Client: My target is an Ig-like domain-containing protein from Pseudomonas: MEKLMKTEALGSPSVPTAEQDGLVPTSELENDLMITFDVPDFVKTGDSYQLLLNNREVGPSQRFPIPDPETSAKVTAHIPKNEFVGDGMYEIAYRYITYPGGNIADSKPALIHVDRTKPGATLLAPLIFPTATFGDQLVGLLPGYSGMEPGDIIQTLLNGVAGPAHQVQADELTLRPIEIPFSREHLQAHAAETVSIEYVVTDRAGNVSITSLPAMVSLKL

My starting design is a 65-residue minibinder: MEVEVPDLEEMIKWFKEYLKQFIKDIKELLKVPDGEEEIKIKFRQFIGVVILFIIYLEAYRKNKQ

Predicted structure:
């Protein structure tokens, strides 16, 4: 019965709400965090598990369900949402505890990332237009904002209506501003003398920035 | 068609808030082991913001003339 002692006795739990890289959407952290893991094949009646968060025990130990040959044997457990106080990486694991001997073995951890910080600061710059007039396109320059990361979605608003959007790329974390083109045709379609161009940023975790300061484009002429 | 040049007081207000947050971010990163690469990114972005503000100031000056 000790054949699972070799190299892979206890695999890491799964966090179904996390992205492939471990990022947990902020909305999912409004509830206790669900985790799952397979019941190890060698579990016996009376054996228990203890959830671990950053190598600390969380909650009471629980007995493993005994596998039914006709059903998948999985544990579904929850870590209280109040354990995720700050932004950062968290290690989630479980501790297997034998009955009655009380011997322990810890699973490999699952790594998750908590990020509740909104992109930007208390103000986001307006788009900067280096030229006062334009032909077929008006190109706005968007300066780096606090917390800019790859995967951020910059959604422009033209008089409050969704305009072009831009996804931040890893190679755009440079001194060069992001360029957002607006076609003349698109701007003219708003049928107003003036178009107010704003943007909001949504990061991968779902945090939404304040709306930027407006840039004003006159369509007269 | 033409783009209006943003108000100077509003741009200065934004730049002040940006600087405050930048300083805070650098201070926090100095506390983190191996934070040097992220600090470099923050400074590159800061340089870009200064360049954009200069572009804005040139546009503002031309608009007053």
């Amino acid at each position: 019965m000790e054949k699972l002692m070799k190299t892979e006795a206890l695999g890491s739990p799964s966090v179904p709400t996390a992205e492939q890289d471990g990022l947990v959407p902020t909305s999912e952290l409004e509830n206790d965090l669900m985790i799952t893991f397979d019941v190890p094949d060698f579990v016996k009646t009376g054996d228990s598990y203890q959830l671990l968060l950053n190598n600390r025990e969380v909650g009471p130990s629980q007995r493993f369900p005994i596998p039914d040959p006709e059903t998948s044997a999985k544990v579904t457990a929850h870590i209280p949402k109040n354990e995720f106080v700050g932004d950062g990486m968290y290690e989630i694991a479980y501790r297997y505890i034998t009955y009655p001997g009380g011997n322990i073995a810890d699973s490999k951890p699952a790594l998750i990332h908590v990020d509740r910080t909104k992109p930007g600061a208390t103000l986001l710059a307006p788009l900067i237009f280096p030229t006062a007039t334009f032909g077929d396109q008006l190109v706005g320059l968007l300066p780096g904002y606090s917390g800019m990361e790859p995967g951020d979605i910059i959604q422009t608003l033209l008089n409050g209506v969704a305009g072009p959007a831009h996804q931040v790329q890893a190679d755009e974390l440079t001194l060069r501003p992001i360029e957002i083109p607006f076609s003349r045709e698109h701007l003219q379609a708003h049928a107003a003398e003036t178009v107010s161009i704003e943007y909001v940023v949504t990061d991968r975790a779902g945090n939404v920035s304040i709306t930027s300061l407006p840039a004003m484009v006159s369509l007269k002429l | 068609m033409e783009v209006e040049v943003p108000d100077l007081e509003e741009m200065i207000k934004w730049f002040k808030e940006y600087l405050k947050q930048f300083i805070k971010d650098i201070k926090e990163l100095l506390k983190v082991p191996d934070g040097e690469e992220e600090i470099k990114i923050k400074f590159r972005q800061f340089i870009g913001v200064v360049i954009l503000f200069i572009i804005y100031l040139e546009a503002y000056r031309k608009n007053k003339q």

How does it sit?

Consultant: The structures and the changes in binding all come from computation, not measurement. The binder's opening loop forms backbone hydrogen bonds with target Ala132, Met216 and Ser218. On helix 1, Trp14 rests against target Leu123, Leu124, Ala125 and Pro143. On helix 2, Leu52 meets target Leu141, Pro143 and Pro177.

Client: Is the p.Gly48Ala variant a poorer binder than the starting design?

Consultant: Yes, it is predicted to be far poorer. Gly48, on helix 2, only grazes target Leu175, and with alanine the binder cannot be placed reliably. There may be no room for even a methyl group, though that is an inference. Glycine stays.

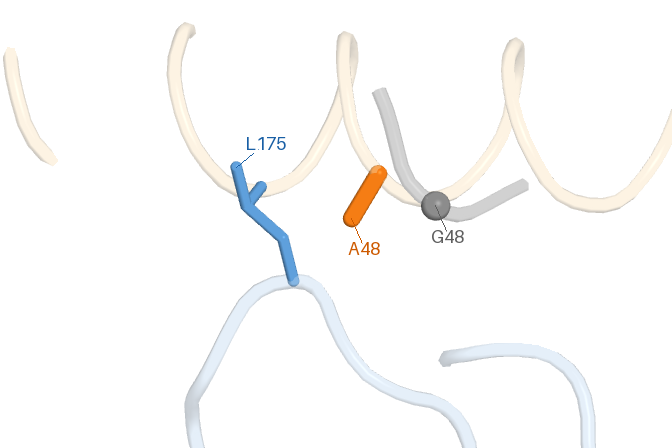
The p.Gly48Ala edit beside target Leu175, with old side chains gray, new ones orange and target residues blue in all close-ups. The close-ups each come from a single predicted structure, whose polar contacts are dashed; the text goes by what most predictions agree on, which may be fewer bonds.

Client: What about p.Met1Gly with p.Glu2Lys: good idea or bad idea for binding?

Consultant: Good idea; predicted affinity rises. In the opening loop, Met1 lies against target Phe134, Arg184, Gln188 and Leu219. Glycine trades that for a backbone hydrogen bond with Phe134, which binder Val3 now touches too. Position 2 keeps its backbone bond to target Ser218. The loop may settle more closely, but neither edit can take the credit alone. Both carry forward.

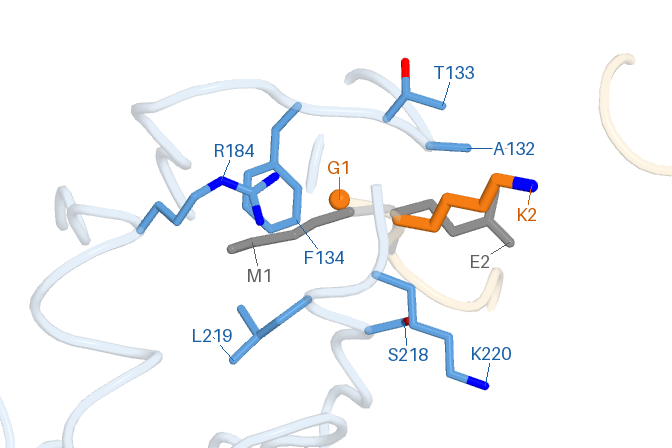
The p.Met1Gly and p.Glu2Lys edits among target residues including Phe134, Arg184 and Ser218.

Client: Verdict on p.Glu4Lys?

Consultant: Neutral, by prediction. Either residue at this loop position leans on target Met216 and bonds to it backbone to backbone, which probably explains why reversing the charge matters little. Glu4 stays.

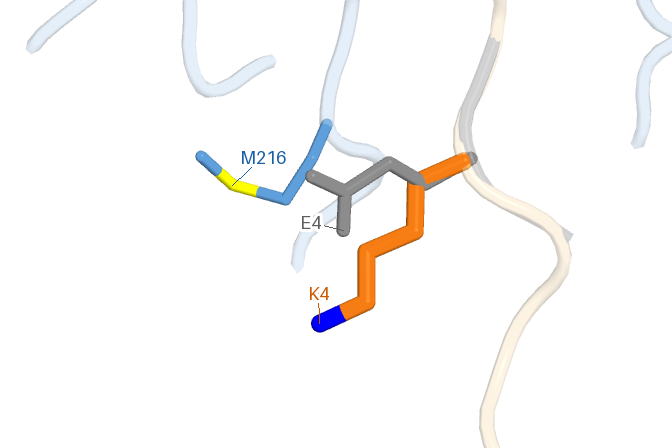
The p.Glu4Lys edit beside target Met216.

Client: Tighter or looser binding after p.Val49Thr?

Consultant: Tighter, as modelled. Val49, on helix 2, just brushes target Pro143 and Gly144. Threonine is similar in size but carries a hydroxyl, and it hydrogen bonds to the Gly144 backbone. Binder Tyr18 also gains contact with target Gly144 and Tyr145. Exposed backbone offers polar partners that valine's side chain cannot satisfy, a plausible reason for the gain. Thr49 joins the best design so far.

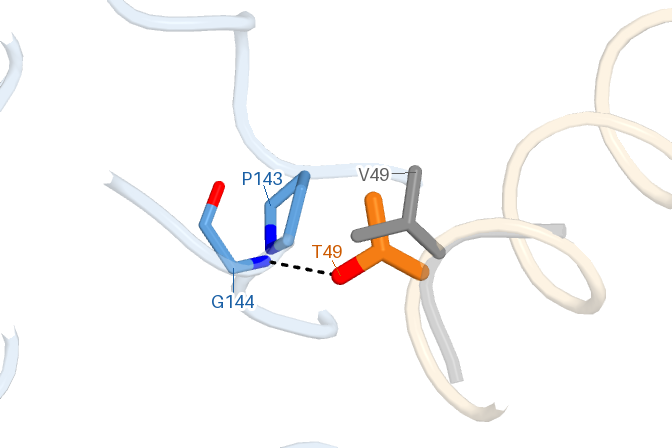
The p.Val49Thr edit with target Pro143 and Gly144.

Client: Does p.Ala59Gln make a poorer binder than the best design so far?

Consultant: Yes, a far poorer one in the prediction. Ala59, on helix 2, has no consistent contact with the target, and the variant's placement is uncertain. The contacts don't explain the loss. Alanine stays.

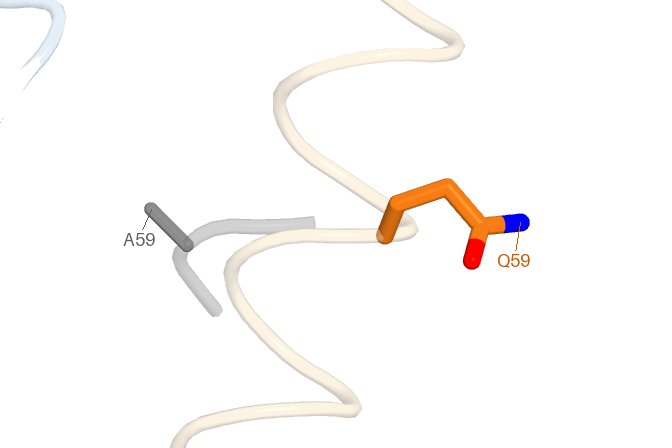
The p.Ala59Gln variant laid onto the earlier design's pose, with no target residue near enough to draw.

Client: Is p.Pro6Val a good idea or a bad one?

Consultant: A bad one; predicted binding drops. Both residues sit against target Pro126, so the contacts offer no clear cause. Proline's ring restricts the backbone and may help hold the opening loop in shape. Pro6 is retained.

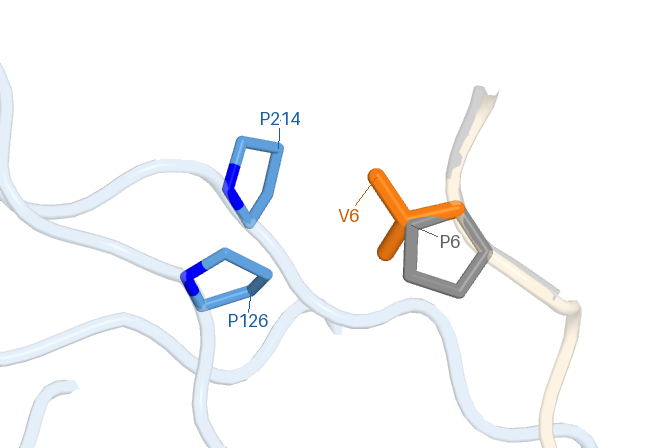
The p.Pro6Val edit near target Pro126 and Pro214.

Client: Your verdict on p.Lys42Arg?

Consultant: Neutral for computed binding. From helix 2, both long, positive side chains only skim target Gly147 and Met148, so the interface hardly changes. Lys42 stays.

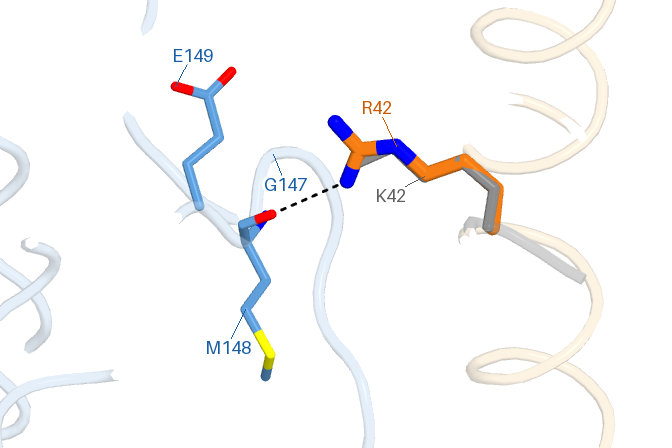
The p.Lys42Arg edit with target Gly147, Met148 and Glu149.

Client: Tighter or looser with p.Gln45Val?

Consultant: Tighter, the prediction says. Gln45, on helix 2, makes glancing contact with target Met148, Leu173 and Thr174. Valine settles against Leu173, and binder Thr49 now also nestles against target Gly144. A compact nonpolar side chain probably suits that leucine better than a flexible amide does. Val45 carries forward.

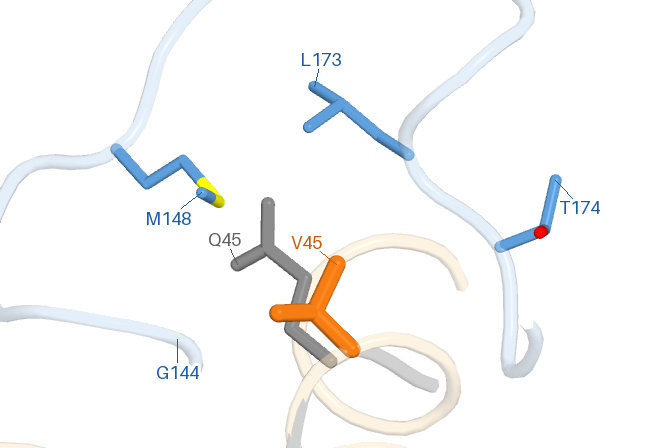
The p.Gln45Val edit among target Gly144, Met148, Leu173 and Thr174.

Client: Is the variant with p.Glu4Asp and p.Ile41Val a poorer binder?

Consultant: No, it is predicted to be equivalent. In the loop, Asp4 preserves the contact and backbone bond with target Met216. On helix 2, Val41 still reaches target Leu173. Each edit removes a carbon while keeping the residue's character, and neither is adopted.

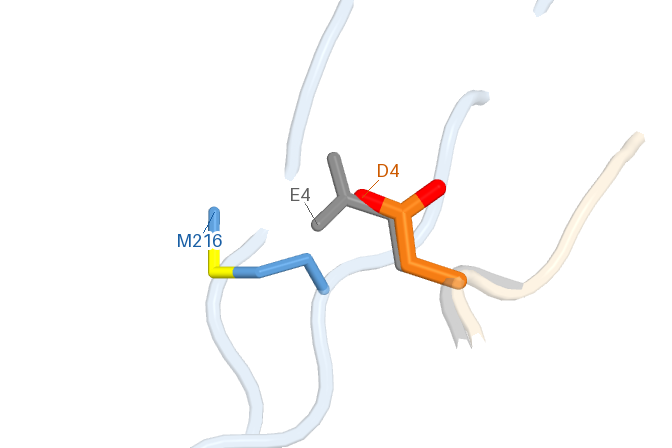
The p.Glu4Asp edit beside target Met216.

Client: And p.Lys2Arg with p.Tyr18Trp: good idea or bad?

Consultant: Neither, really. Modelled binding holds steady. Arg2 keeps the backbone bond to target Ser218 and adds contact with target Thr133. On helix 1, Trp18 exchanges tyrosine's packing against target Gly144 and Tyr145 for a hydrogen bond to the Gly144 backbone.

Elsewhere, binder Gln21 meets target Ala121 and binder Lys42 bonds to the backbone of target Met148, but binder Glu38 approaches target Glu149, another negative charge. Gains and costs may cancel. The pair is not kept.

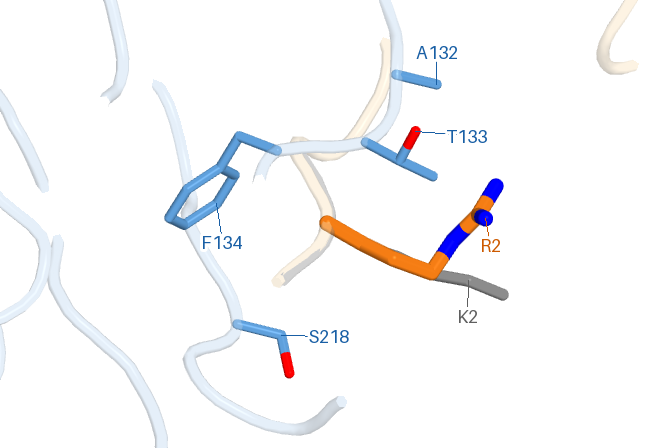
The p.Lys2Arg edit with target Ala132, Thr133, Phe134 and Ser218.

Client: Verdict on p.Arg44Leu?

Consultant: Strongly detrimental to predicted binding. Arg44, on helix 2, rests against target Thr174, whereas leucine finds no lasting contact with the target. Losing that support may contribute, though it hardly explains so large a drop. Arg44 stays.

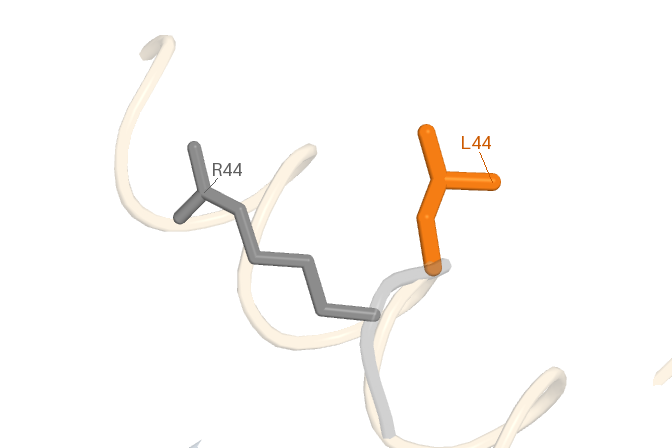
The p.Arg44Leu edit, with the old binder laid onto the new pose and no target residue near enough to draw.

Client: Tighter or looser after p.Met11Tyr and p.Ile55Tyr together?

Consultant: Looser, as computed. On helix 1, Met11 touches target Pro126, while Tyr11 meets target Ile128 instead. On helix 2, Ile55 lies against target Pro130, while Tyr55 has no stable partner. The bulky rings may fit poorly against these prolines, but the two effects cannot be separated. Both edits are dropped.

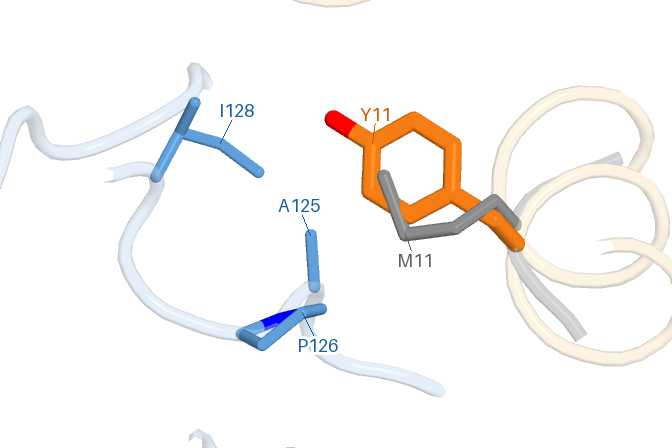
The p.Met11Tyr edit near target Ala125, Pro126 and Ile128.

Client: Is p.Arg44Phe a poorer binder than the best design so far?

Consultant: No, an equivalent one by prediction. Phenylalanine maintains the contact with target Thr174 and adds neighboring Leu175, while binder Glu38 comes near the like charge of target Glu149. Position 44 therefore seems not to require a positive charge. The edit is not adopted.

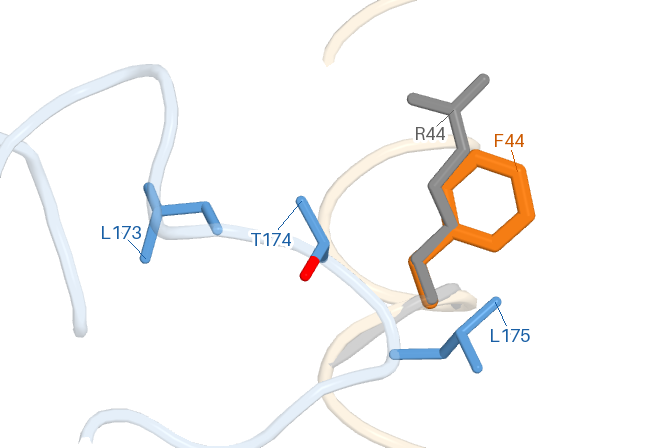
The p.Arg44Phe edit with target Leu173, Thr174 and Leu175.

Client: How about p.Val45Ile: good idea or bad?

Consultant: Neither; expected binding is about level. Isoleucine keeps valine's contact with target Leu173 and extends to target Met148. Either branched nonpolar residue appears to serve, with no evident reward for the extra reach. Val45 stays.

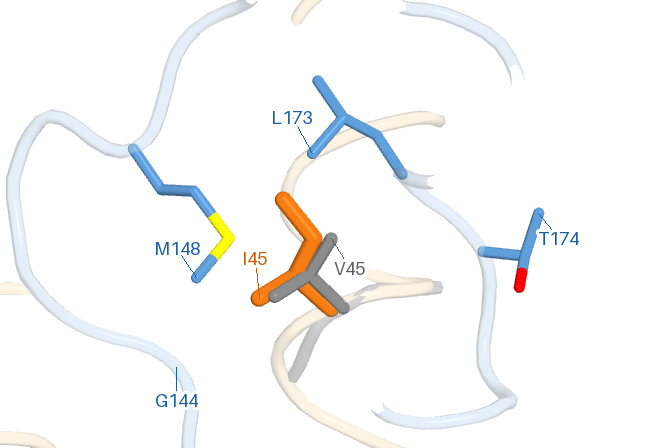
The p.Val45Ile edit among target Gly144, Met148, Leu173 and Thr174.

Client: What is the verdict on p.Arg44Asn?

Consultant: Neutral in the prediction. Asparagine is shorter than arginine and uncharged, yet it still meets target Thr174, suggesting that length is not decisive either. Binder Glu38 again nears target Glu149. Arg44 remains.

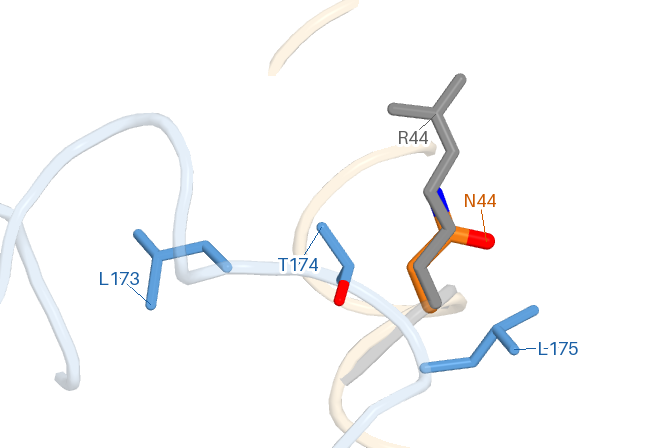
The p.Arg44Asn edit beside target Leu173, Thr174 and Leu175.

Client: Tighter or looser after p.Lys2Met?

Consultant: Neither, really, as modelled. Methionine retains the backbone bond to target Ser218 and picks up target Thr133, while binder Gln21 gains contact with target Ala121. That bond persists with every residue tried here, so the backbone probably matters more than the side chain. Lys2 stays.

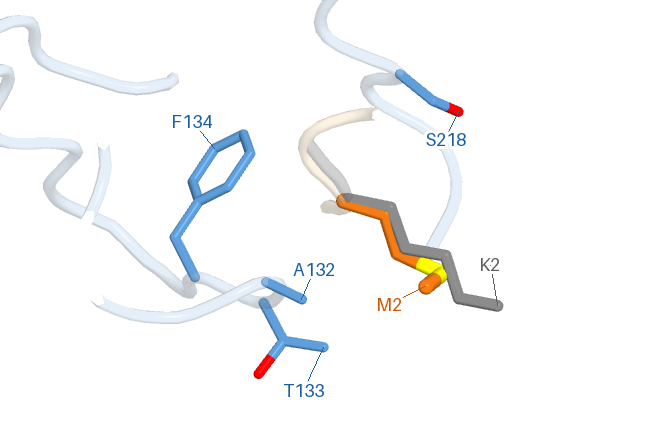
The p.Lys2Met edit with target Ala132, Thr133, Phe134 and Ser218.

Client: Does p.Arg44Lys give a poorer binder?

Consultant: No, its predicted binding is equivalent. Lysine, long and positive like arginine, also lies against target Thr174, and binder Glu38 once more approaches target Glu149. Every tolerated replacement keeps the Thr174 contact, although why leucine loses it is unclear. The edit is not kept.

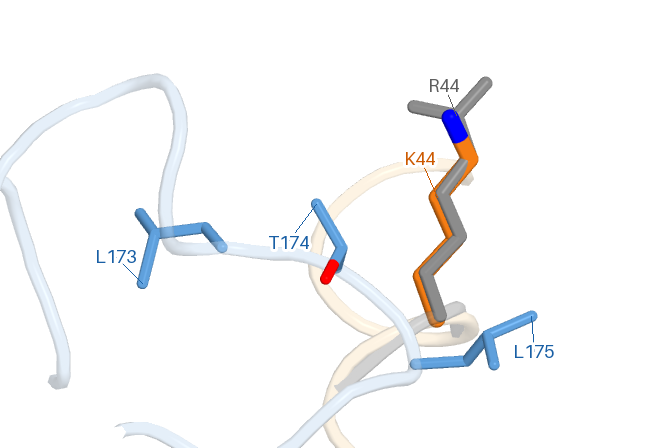
The p.Arg44Lys edit near target Leu173, Thr174 and Leu175.

Client: And p.Glu17Lys: good idea or bad for binding?

Consultant: Neither; computed binding holds steady. In the best design so far, Glu17 on helix 1 only brushes target Thr122 and Leu123. Lysine hydrogen bonds to Thr122 and lies along Leu123. The cost of ordering a flexible side chain and displacing water may offset those contacts. Glu17 stays.

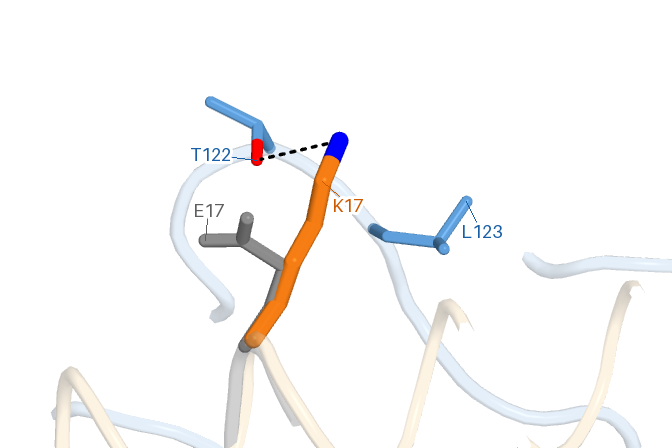
The p.Glu17Lys edit beside target Thr122 and Leu123.

Client: Which design is best overall?

Consultant: The one carrying p.Met1Gly, p.Glu2Lys, p.Gln45Val and p.Val49Thr: GKVEVPDLEEMIKWFKEYLKQFIKDIKELLKVPDGEEEIKIKFRVFIGTVILFIIYLEAYRKNKQ

It is predicted to bind far better than the starting design, and its interface is modelled with confidence.

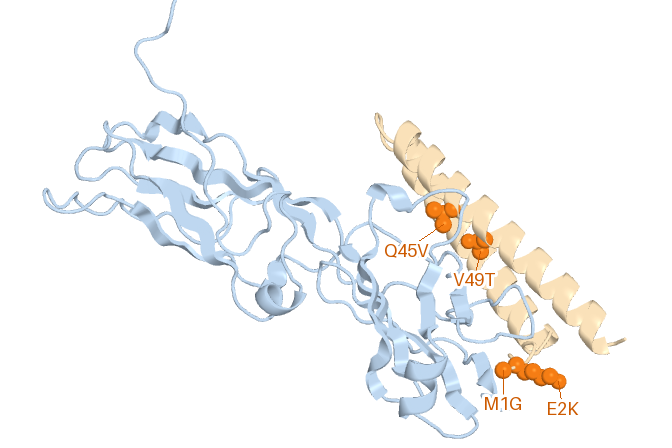
The whole final complex, with the target pale blue, the binder pale orange and side chains that differ from the start as orange spheres.

Client: So what does this target want from a binder?

Consultant: The predictions favor an opening loop that bonds through its backbone to target Ala132, Phe134, Met216 and Ser218. Binder Gly1 and Lys2 are favored as a pair, positions 2 and 4 accept several side chains, and position 6 prefers proline to valine.

Binder Val3, Trp14 and Leu52 supply broad nonpolar contact, around target Phe129, Leu123 and Leu141 respectively, though no trial tests them. On helix 2, the predictions favor threonine at 49 for the backbone of target Gly144, valine or isoleucine at 45 against target Leu173, and a residue at 44 that keeps touching target Thr174, as arginine, lysine, asparagine and phenylalanine all do.

They argue most strongly against alanine at binder position 48, glutamine at 59 and leucine at 44, and also against paired tyrosines at 11 and 55. Extra contacts alone often leave predicted binding level. The gains traceable to single edits seem to come from matching local chemistry: a small hydroxyl-bearing side chain beside the target's backbone, and a compact nonpolar one beside its leucine.